# Side-chain swaps in a minibinder against a C-deglycosylation enzyme beta subunit

The site on this Actinomycetes C-deglycosylation enzyme beta subunit posed a mixed chemical problem. Aromatic rings, many on loops, lay beside positively charged arginines, so a binder had to cover nonpolar surface while accommodating polar groups.

Target sequence: MFDRYILVPGSLENDLDAGEVVGFRVRVRAGYYRGFRLAMLEELRVTVDGVTYGRKDVTLEVGKGAPRSLDELETEFEQAWEFGEPATLHVRLAGGLAPGAHGIELYERIRISYFPKPAEYTLAGVQVVA

Starting design, an 87-residue minibinder: QVKELIKEAREWNEKMLKFFGPDPEDKKDIFKDFLKMLKITWEDYKGNFSEEEKKEFKEEVEKLLEEYKEELKGLEEEIEELKKALQ

Predicted structure:
Amino acid sequence: MFDRYILVPGSLENDLDAGEVVGFRVRVRAGYYRGFRLAMLEELRVTVDGVTYGRKDVTLEVGKGAPRSLDELETEFEQAWEFGEPATLHVRLAGGLAPGAHGIELYERIRISYFPKPAEYTLAGVQVVA
Amino acid sequence: QVKELIKEAREWNEKMLKFFGPDPEDKKDIFKDFLKMLKITWEDYKGNFSEEEKKEFKEEVEKLLEEYKEELKGLEEEIEELKKALQ
Repeated sequence: MFDRYILVPGSLENDLDAGEVVGFRVRVRAGYYRGFRLAMLEELRVTVDGVTYGRKDVTLEVGKGAPRSLDELETEFEQAWEFGEPATLHVRLAGGLAPGAHGIELYERIRISYFPKPAEYTLAGVQVVA
Repeated sequence: QVKELIKEAREWNEKMLKFFGPDPEDKKDIFKDFLKMLKITWEDYKGNFSEEEKKEFKEEVEKLLEEYKEELKGLEEEIEELKKALQ
């Protein structure tokens, strides 16, 4: 898989809410070569330095909409995530990530109606928190 | 490092063609996305390229366009968009 395409370079940063670091974010692209409706996104996990964040921790922001959990996206049949379109993956983590380099692994699972099983994408990279 | 970026894009294209490519409509869509991926890679990484690396990237893209020229027939609009981005 083309990891350098899926993980947007230089996009890892801590999230701030009212001056407090409440987590981190990274910009990502979908692994499937066509656009798909967001309800088709079955699973999204990110592992940073060996720690895995999943459904309870992750929200995805596609386009100008607010970040939404996978549970919230299950009924989004109108908005698509297009090939090449970056989305922002937010992870809840009090205190965020320390400055410096972090290993990032991303797992995506996408339901494609004419597939016998969901499409799965696993990729890895290193990003730096300023 | 330009050659590694081009290699990774080519490997993606070949993997998608292996899995989806028997269907002619999928094959055309995969090549459209391949051209878009080259454009995105240029846009994401060009700020970190030296002038020599920029020249190398453009040369590698031209090699890919020639290599896939038969498969790219009918995608002239997408090719032109990529060429404009590389100017």

All structures and binding outcomes were computed, not measured.

At the start, binder helix 1 laid Trp12 against target Phe2, Tyr33 and Phe83, while helix 2 formed salt bridges with target Arg29 and Arg34. Each mutant was made from the best design so far, called the reference, and compared with it.

## I40H+Y45K

According to the prediction, I40H+Y45K made the binder worse at holding the target. On binder helix 2, Ile40 had rested against target Tyr5 and Gly84, and Tyr45 had grazed target Arg4. The mutant could not be placed reliably. Losing nonpolar packing or bringing lysine near arginine might have been responsible.

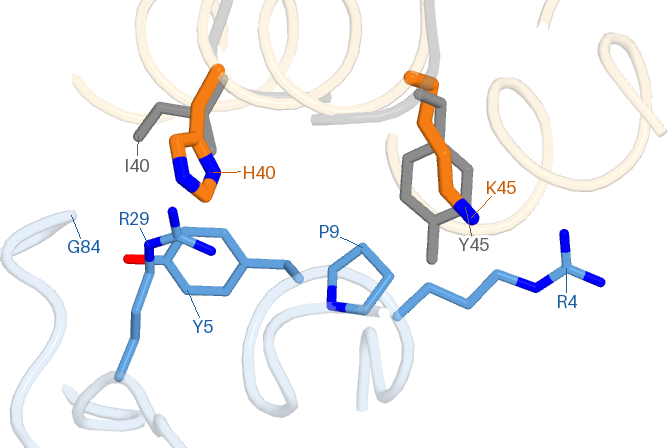
I40H+Y45K overlaid on the reference pose near target Arg4, Tyr5 and Gly84, with old side chains gray, new ones orange and target residues blue. Each close-up shows one of several predicted models, with close polar atoms joined by dashes; only those that persist from model to model count as bonds in the text.

## F19V+M37L

The predicted consequence of F19V+M37L was preserved binding. Binder Phe19, on helix 1, had no persistent target contact, whereas Met37, on helix 2, had lain against target Phe2 and Tyr5. Leucine might have supplied similar hydrophobic bulk, but the mutant's pose was uncertain. Neither swap was kept.

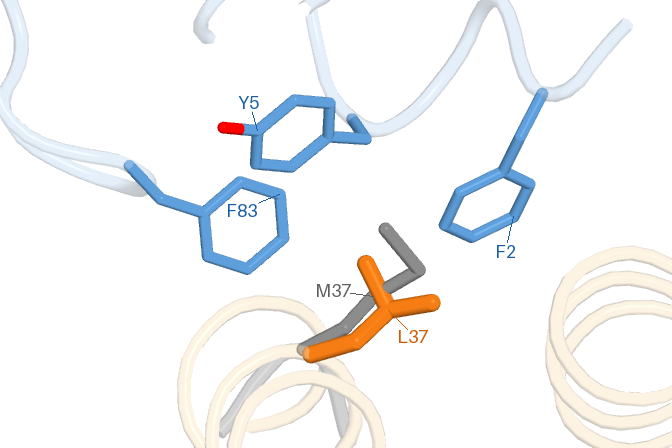
M37L beside target Phe2, Tyr5 and Phe83.

## E25D+D33E+Y45F

In the model, E25D+D33E+Y45F seemed to hurt binding. Of these binder helix 2 residues, only Asp33 had made substantial contact, with target Phe83. Without a dependable pose, the loss could not be traced to any one swap.

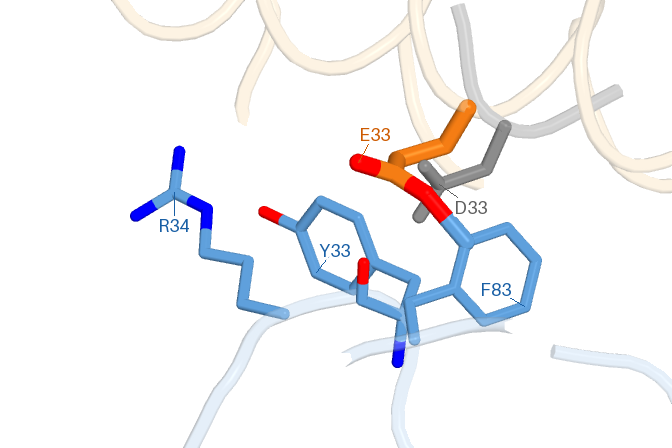
D33E beside target Tyr33, Arg34 and Phe83.

## D44E

Once D44E was made, the binder was expected to grip the target more loosely than the reference did. Binder Asp44, on helix 2, had touched target Pro9 and formed a salt bridge with target Arg29. Glutamate kept the charge and added a methylene, but its placement was unresolved, leaving the loss unexplained.

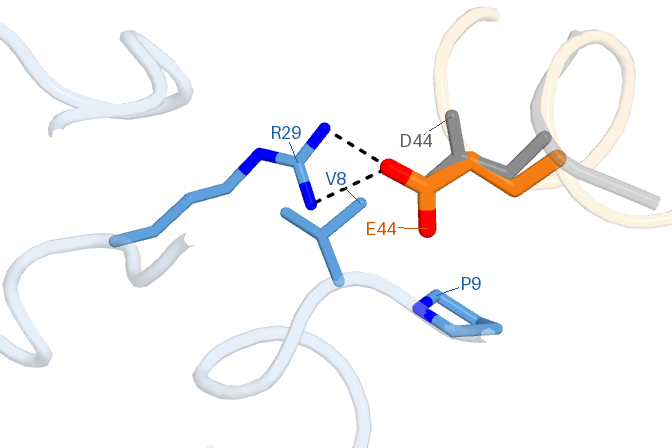
D44E beside target Val8, Pro9 and Arg29.

## D33N

The prediction indicated that D33N made the binder better at holding the target. Binder Asn33 retained the contact with target Phe83 and added a hydrogen bond to the backbone of target Tyr33. A neutral amide can donate hydrogen bonds and is easier to bury than a carboxylate, which probably suited this aromatic patch. This mutant replaced the starting design as the reference.

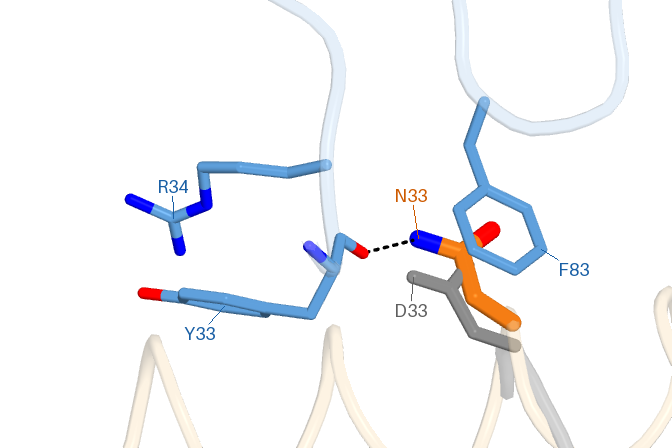
D33N beside target Tyr33, Arg34 and Phe83.

## E8Q+T41I

The computed consequence of E8Q+T41I was strengthened binding. On helix 1, binder Glu8 had contacted target Phe2 and paired with target Arg4; glutamine instead met target Met1 and hydrogen-bonded to the Phe2 backbone. On helix 2, binder position 41 traded a glancing contact with target Phe2 for one with Tyr5. The contributions were not separable, and both swaps were carried forward.

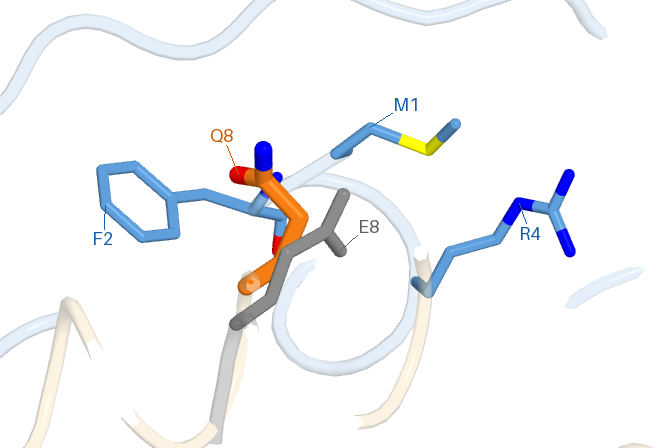
E8Q beside target Met1, Phe2 and Arg4.

## Q8E+Y45E

Q8E+Y45E seemed not to matter for predicted binding. Binder Glu8 regained its salt bridge to target Arg4. Binder Tyr45 had contacted target Arg4 and Pro9 and hydrogen-bonded to the Arg4 backbone, whereas glutamate touched and hydrogen-bonded to target Tyr5. Gains and losses, here and elsewhere, may have cancelled. The reference stood.

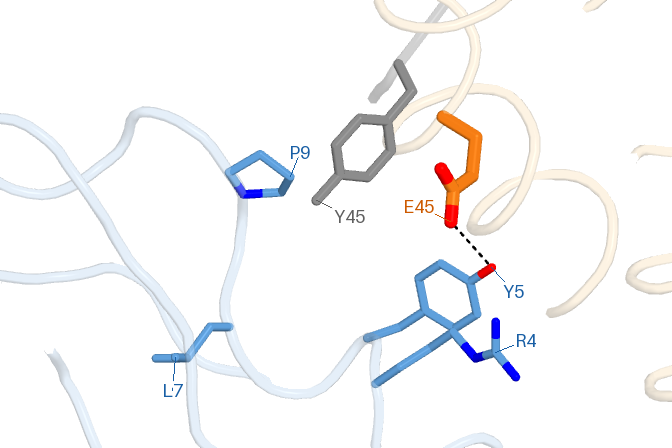
Y45E beside target Arg4, Tyr5 and Pro9.

## F20Y+D29I

With F20Y+D29I in place, the binder was predicted to grip more tightly than the reference. Binder Tyr20, on helix 1, stayed against target Tyr32 and Tyr33 but lost Phe115. On helix 2, binder Ile29 reached target Arg34 as well as Tyr33, which aspartate had already touched. Isoleucine may have covered the ring and the arginine's aliphatic stem better, although neither swap was tested alone. Both entered the reference.

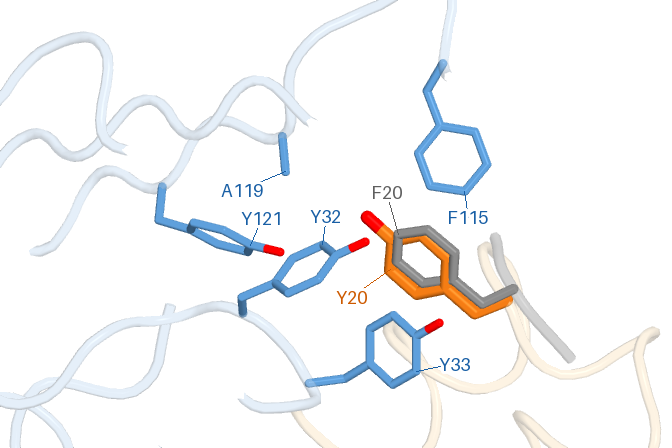
F20Y beside target Tyr32, Tyr33 and Phe115.

## L5F+A9Y+K36P

According to the prediction, L5F+A9Y+K36P made the binder far worse at holding the target. On binder helix 1, Phe5 kept target Arg4 but lost Phe2, which binder position 9 still touched. On helix 2, binder Lys36 had leaned on target Phe83 and hydrogen-bonded to its backbone; proline did neither. That loss, helix strain from proline or crowding by the new rings could each have contributed.

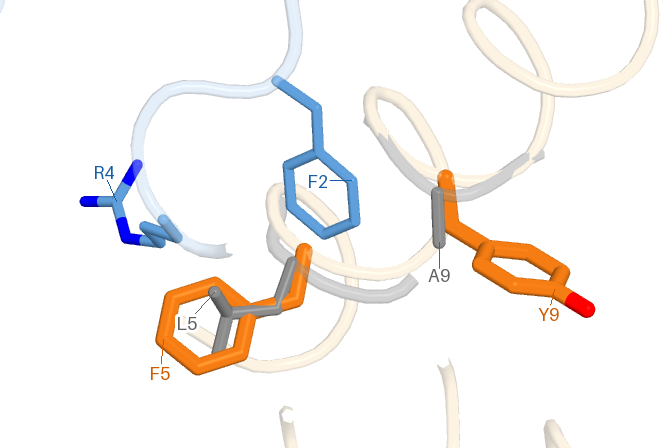
L5F+A9Y beside target Phe2 and Arg4.

## Q1S+D44E

The modelled result of Q1S+D44E was preserved binding. The binder's first residue gave up a faint contact with target Arg4, while binder Glu44 reproduced aspartate's contact with target Pro9 and salt bridge to Arg29. The longer acid appeared tolerable in this setting, but neither swap was adopted.

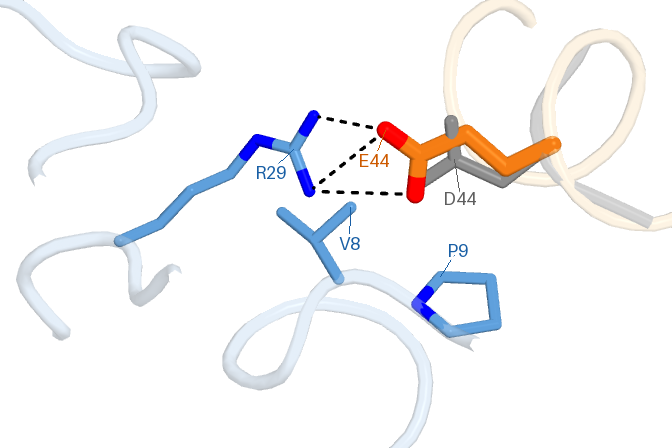
D44E near target Val8, Pro9 and Arg29.

## F19E+D23P+D44E

F19E+D23P+D44E seemed to help binding in the model. Binder Glu44 again maintained the contacts with target Pro9 and Arg29, and binder positions 19 and 23 had no lasting target contact before or after. The contacts therefore did not explain the gain, though proline might have stiffened the binder loop at position 23. All three swaps joined the reference.

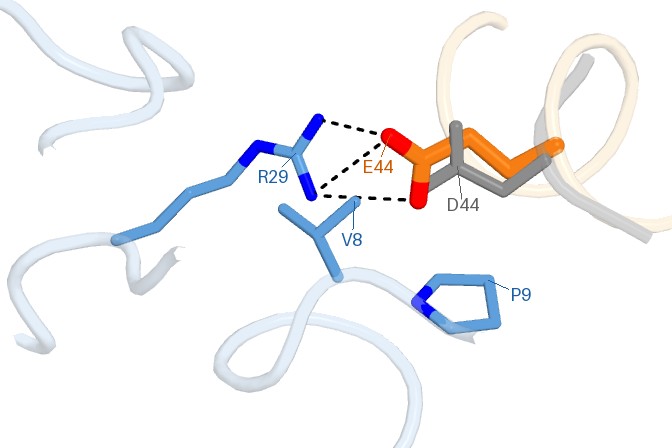
D44E with target Val8, Pro9 and Arg29.

## K36V

Once K36V was made, the binder was expected to grip far more loosely than the reference. Binder Val36 still touched target Phe83 but lacked lysine's hydrogen bond to its backbone. The pose shifted, and binder Leu5 left target Phe2 and Arg4. This single swap suggested that lysine's reach and hydrogen bond helped seat the binder, although valine is also a poorer helix former.

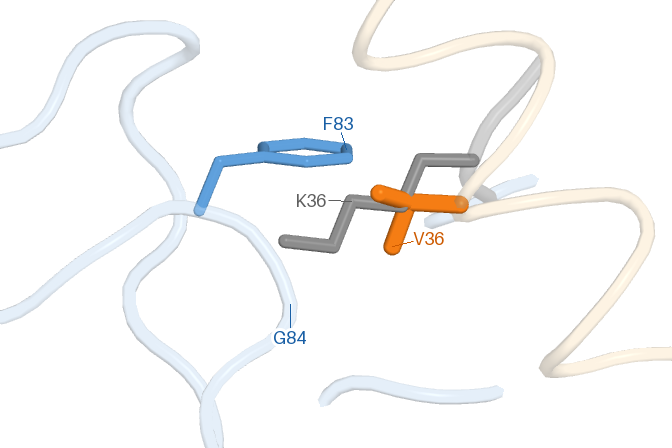
K36V beside target Phe83 and Gly84.

## K15Y+I30R

The calculation indicated that K15Y+I30R made the binder much worse at holding the target. On helix 1, binder Tyr15 met target Met1 more fully than lysine had, while binder Trp12 exchanged Met1 for target Phe2. On helix 2, binder Arg30 kept isoleucine's contact with target Tyr33. Partly burying a charge there might have been costly, but so might the rearrangement around helix 1.

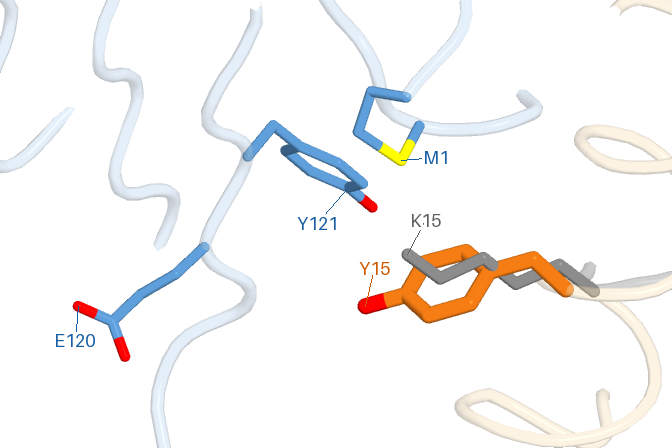
K15Y beside target Met1, Glu120 and Tyr121.

## Y20N+D26E+Y45F

The predicted consequence of Y20N+D26E+Y45F was greatly weakened binding. Binder Asn20 kept target Tyr33 but lost Tyr32, and binder Phe45 kept its packing but lost the hydrogen bond to the target Arg4 backbone. Binder Glu26, on helix 2, preserved aspartate's hydrogen bond to target Tyr33 and salt bridge to Arg34. The missing ring at 20 and hydroxyl at 45 were thus the likelier causes.

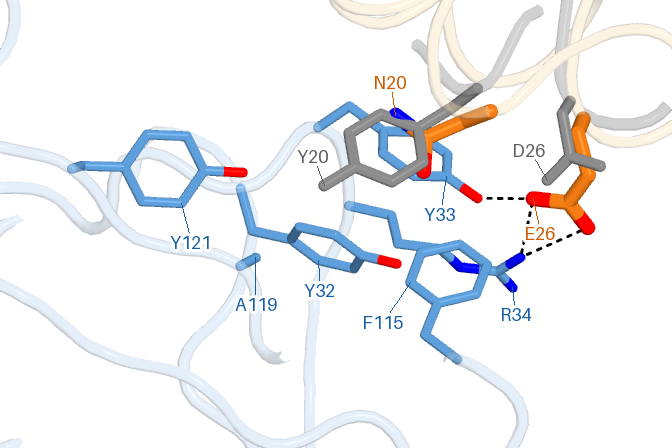
Y20N+D26E beside target Tyr32, Tyr33 and Arg34.

## M16Y+Y20V

M16Y+Y20V appeared to hurt computed binding. Binder Met16, on helix 1, had touched target Tyr33; tyrosine added target Tyr32 and a hydrogen bond to the Gly31 backbone. However, binder Val20 lost both target tyrosines and only brushed Pro116, and binder Trp12 lost target Met1 and Tyr33 while finding other partners. The new contacts apparently did not compensate.

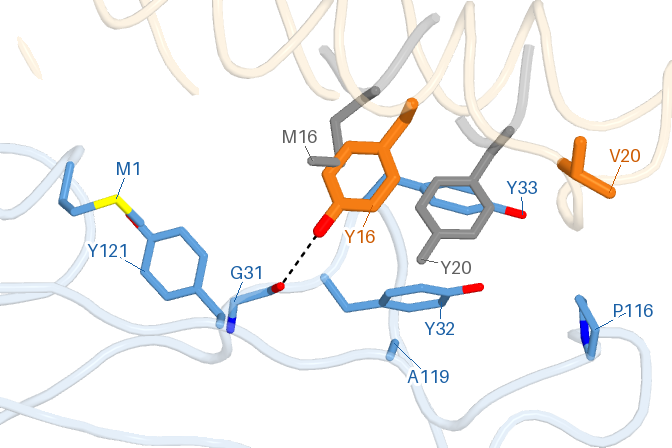
M16Y+Y20V beside target Gly31, Tyr32, Tyr33 and Pro116.

## Q8E+Y20F+E44G

After Q8E+Y20F+E44G, the modelled grip was far looser than that of the reference. Binder Glu8 paired with target Arg4, and binder Phe20 exchanged target Tyr32 for Phe115. Binder Gly44 lost the salt bridge to target Arg29 and most contact with Pro9, while neighbouring binder Tyr45 lost its hydrogen bond. Glycine, which also destabilizes helices, was a plausible cause but was not isolated.

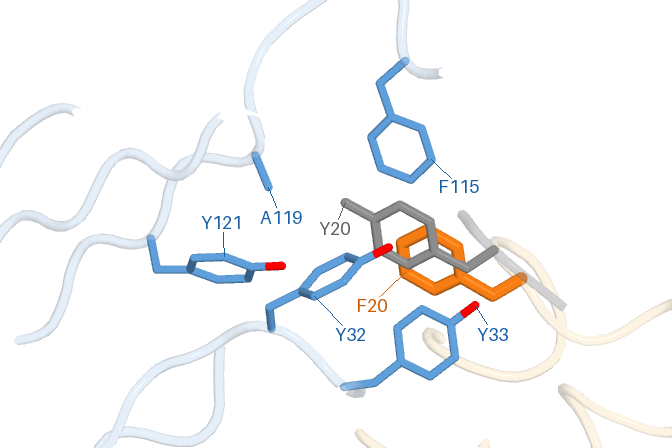
Y20F beside target Tyr32, Tyr33 and Phe115.

## L5M+Q8M+I30V

By the prediction, L5M+Q8M+I30V left the binder worse at holding the target. Binder Met5 lost target Phe2, whereas binder Met8 and Val30 kept target Phe2 and Tyr33, respectively. Elsewhere, binder Tyr20 left both target tyrosines and binder Tyr45 lost its hydrogen bond, suggesting that modest changes in shape had spread across the interface.

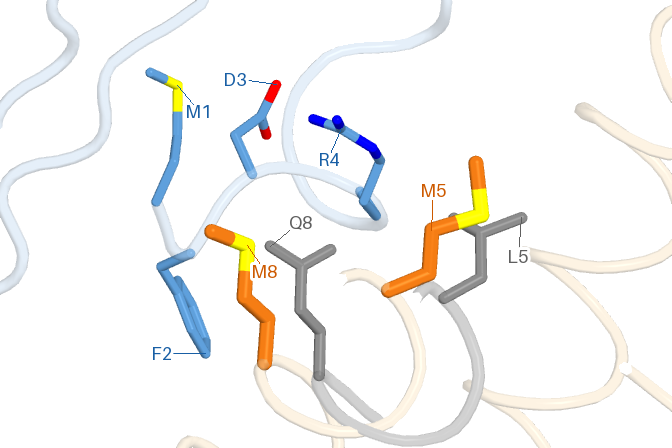
L5M+Q8M beside target Phe2 and Arg4.

## Q8E

The computed consequence of Q8E was preserved binding. Binder Glu8 kept the contact with target Phe2 and gained a salt bridge to target Arg4, but also sat near target Asp3. Repulsion may have offset attraction. This hinted that T41I had contributed to the earlier gain from E8Q+T41I, although the background differed. Gln8 was retained.

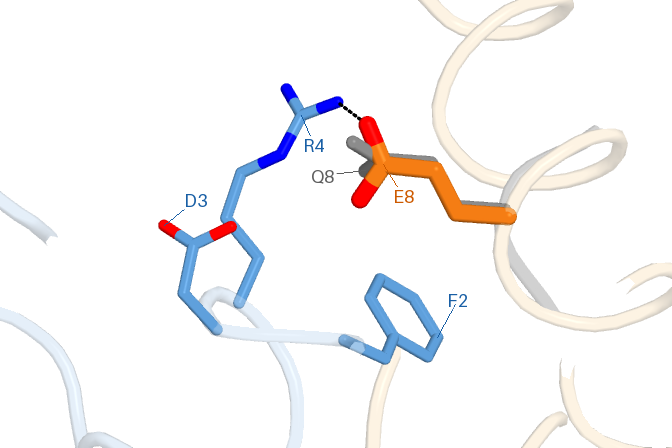
Q8E beside target Phe2, Asp3 and Arg4.

## The final design and what the predictions favored

The best design carried E8Q+F19E+F20Y+D23P+D29I+D33N+T41I+D44E. It was predicted to bind far better than the start, with a confidently modelled interface.

Final sequence: QVKELIKQAREWNEKMLKEYGPPPEDKKIIFKNFLKMLKIIWEEYKGNFSEEEKKEFKEEVEKLLEEYKEELKGLEEEIEELKKALQ

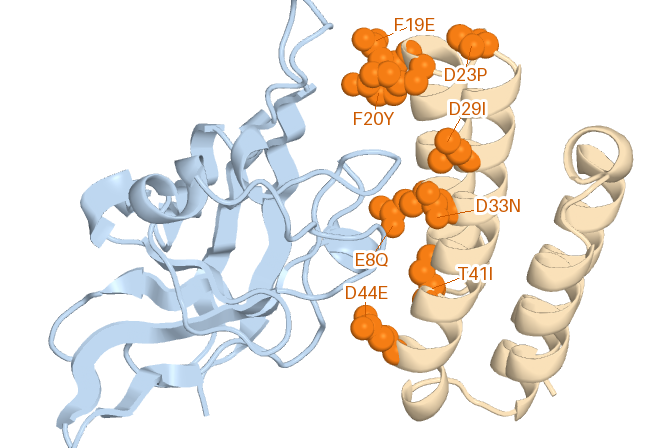
The final complex, with the target pale blue, the binder pale orange and side chains differing from the start as orange spheres.

The predictions favored hydrophobic cover for the target's aromatic rings. Binder Leu5, Ala9, Met37 and Ile41 surrounded target Phe2, and binder Ile40 lay on target Tyr5. Binder Trp12, Met16, Tyr20, Ile29 and Ile30 gathered around target Tyr33.

They also favored hydrogen bonds to the target backbone. Single swaps supported a neutral amide at binder position 33 and lysine at 36, while support for tyrosine at 45 came only from combinations. Acids at binder positions 26 and 44 paired with target Arg34 and Arg29, with no consistent preference for length at 44. Binder position 8 accepted glutamine or glutamate.

The clearest things to avoid were aspartate at binder position 33 and valine at 36. With less certainty, because the swaps came in groups, the predictions also disfavored proline at 36, a small nonaromatic residue at 20, arginine at 30, histidine at 40 and glycine at 44.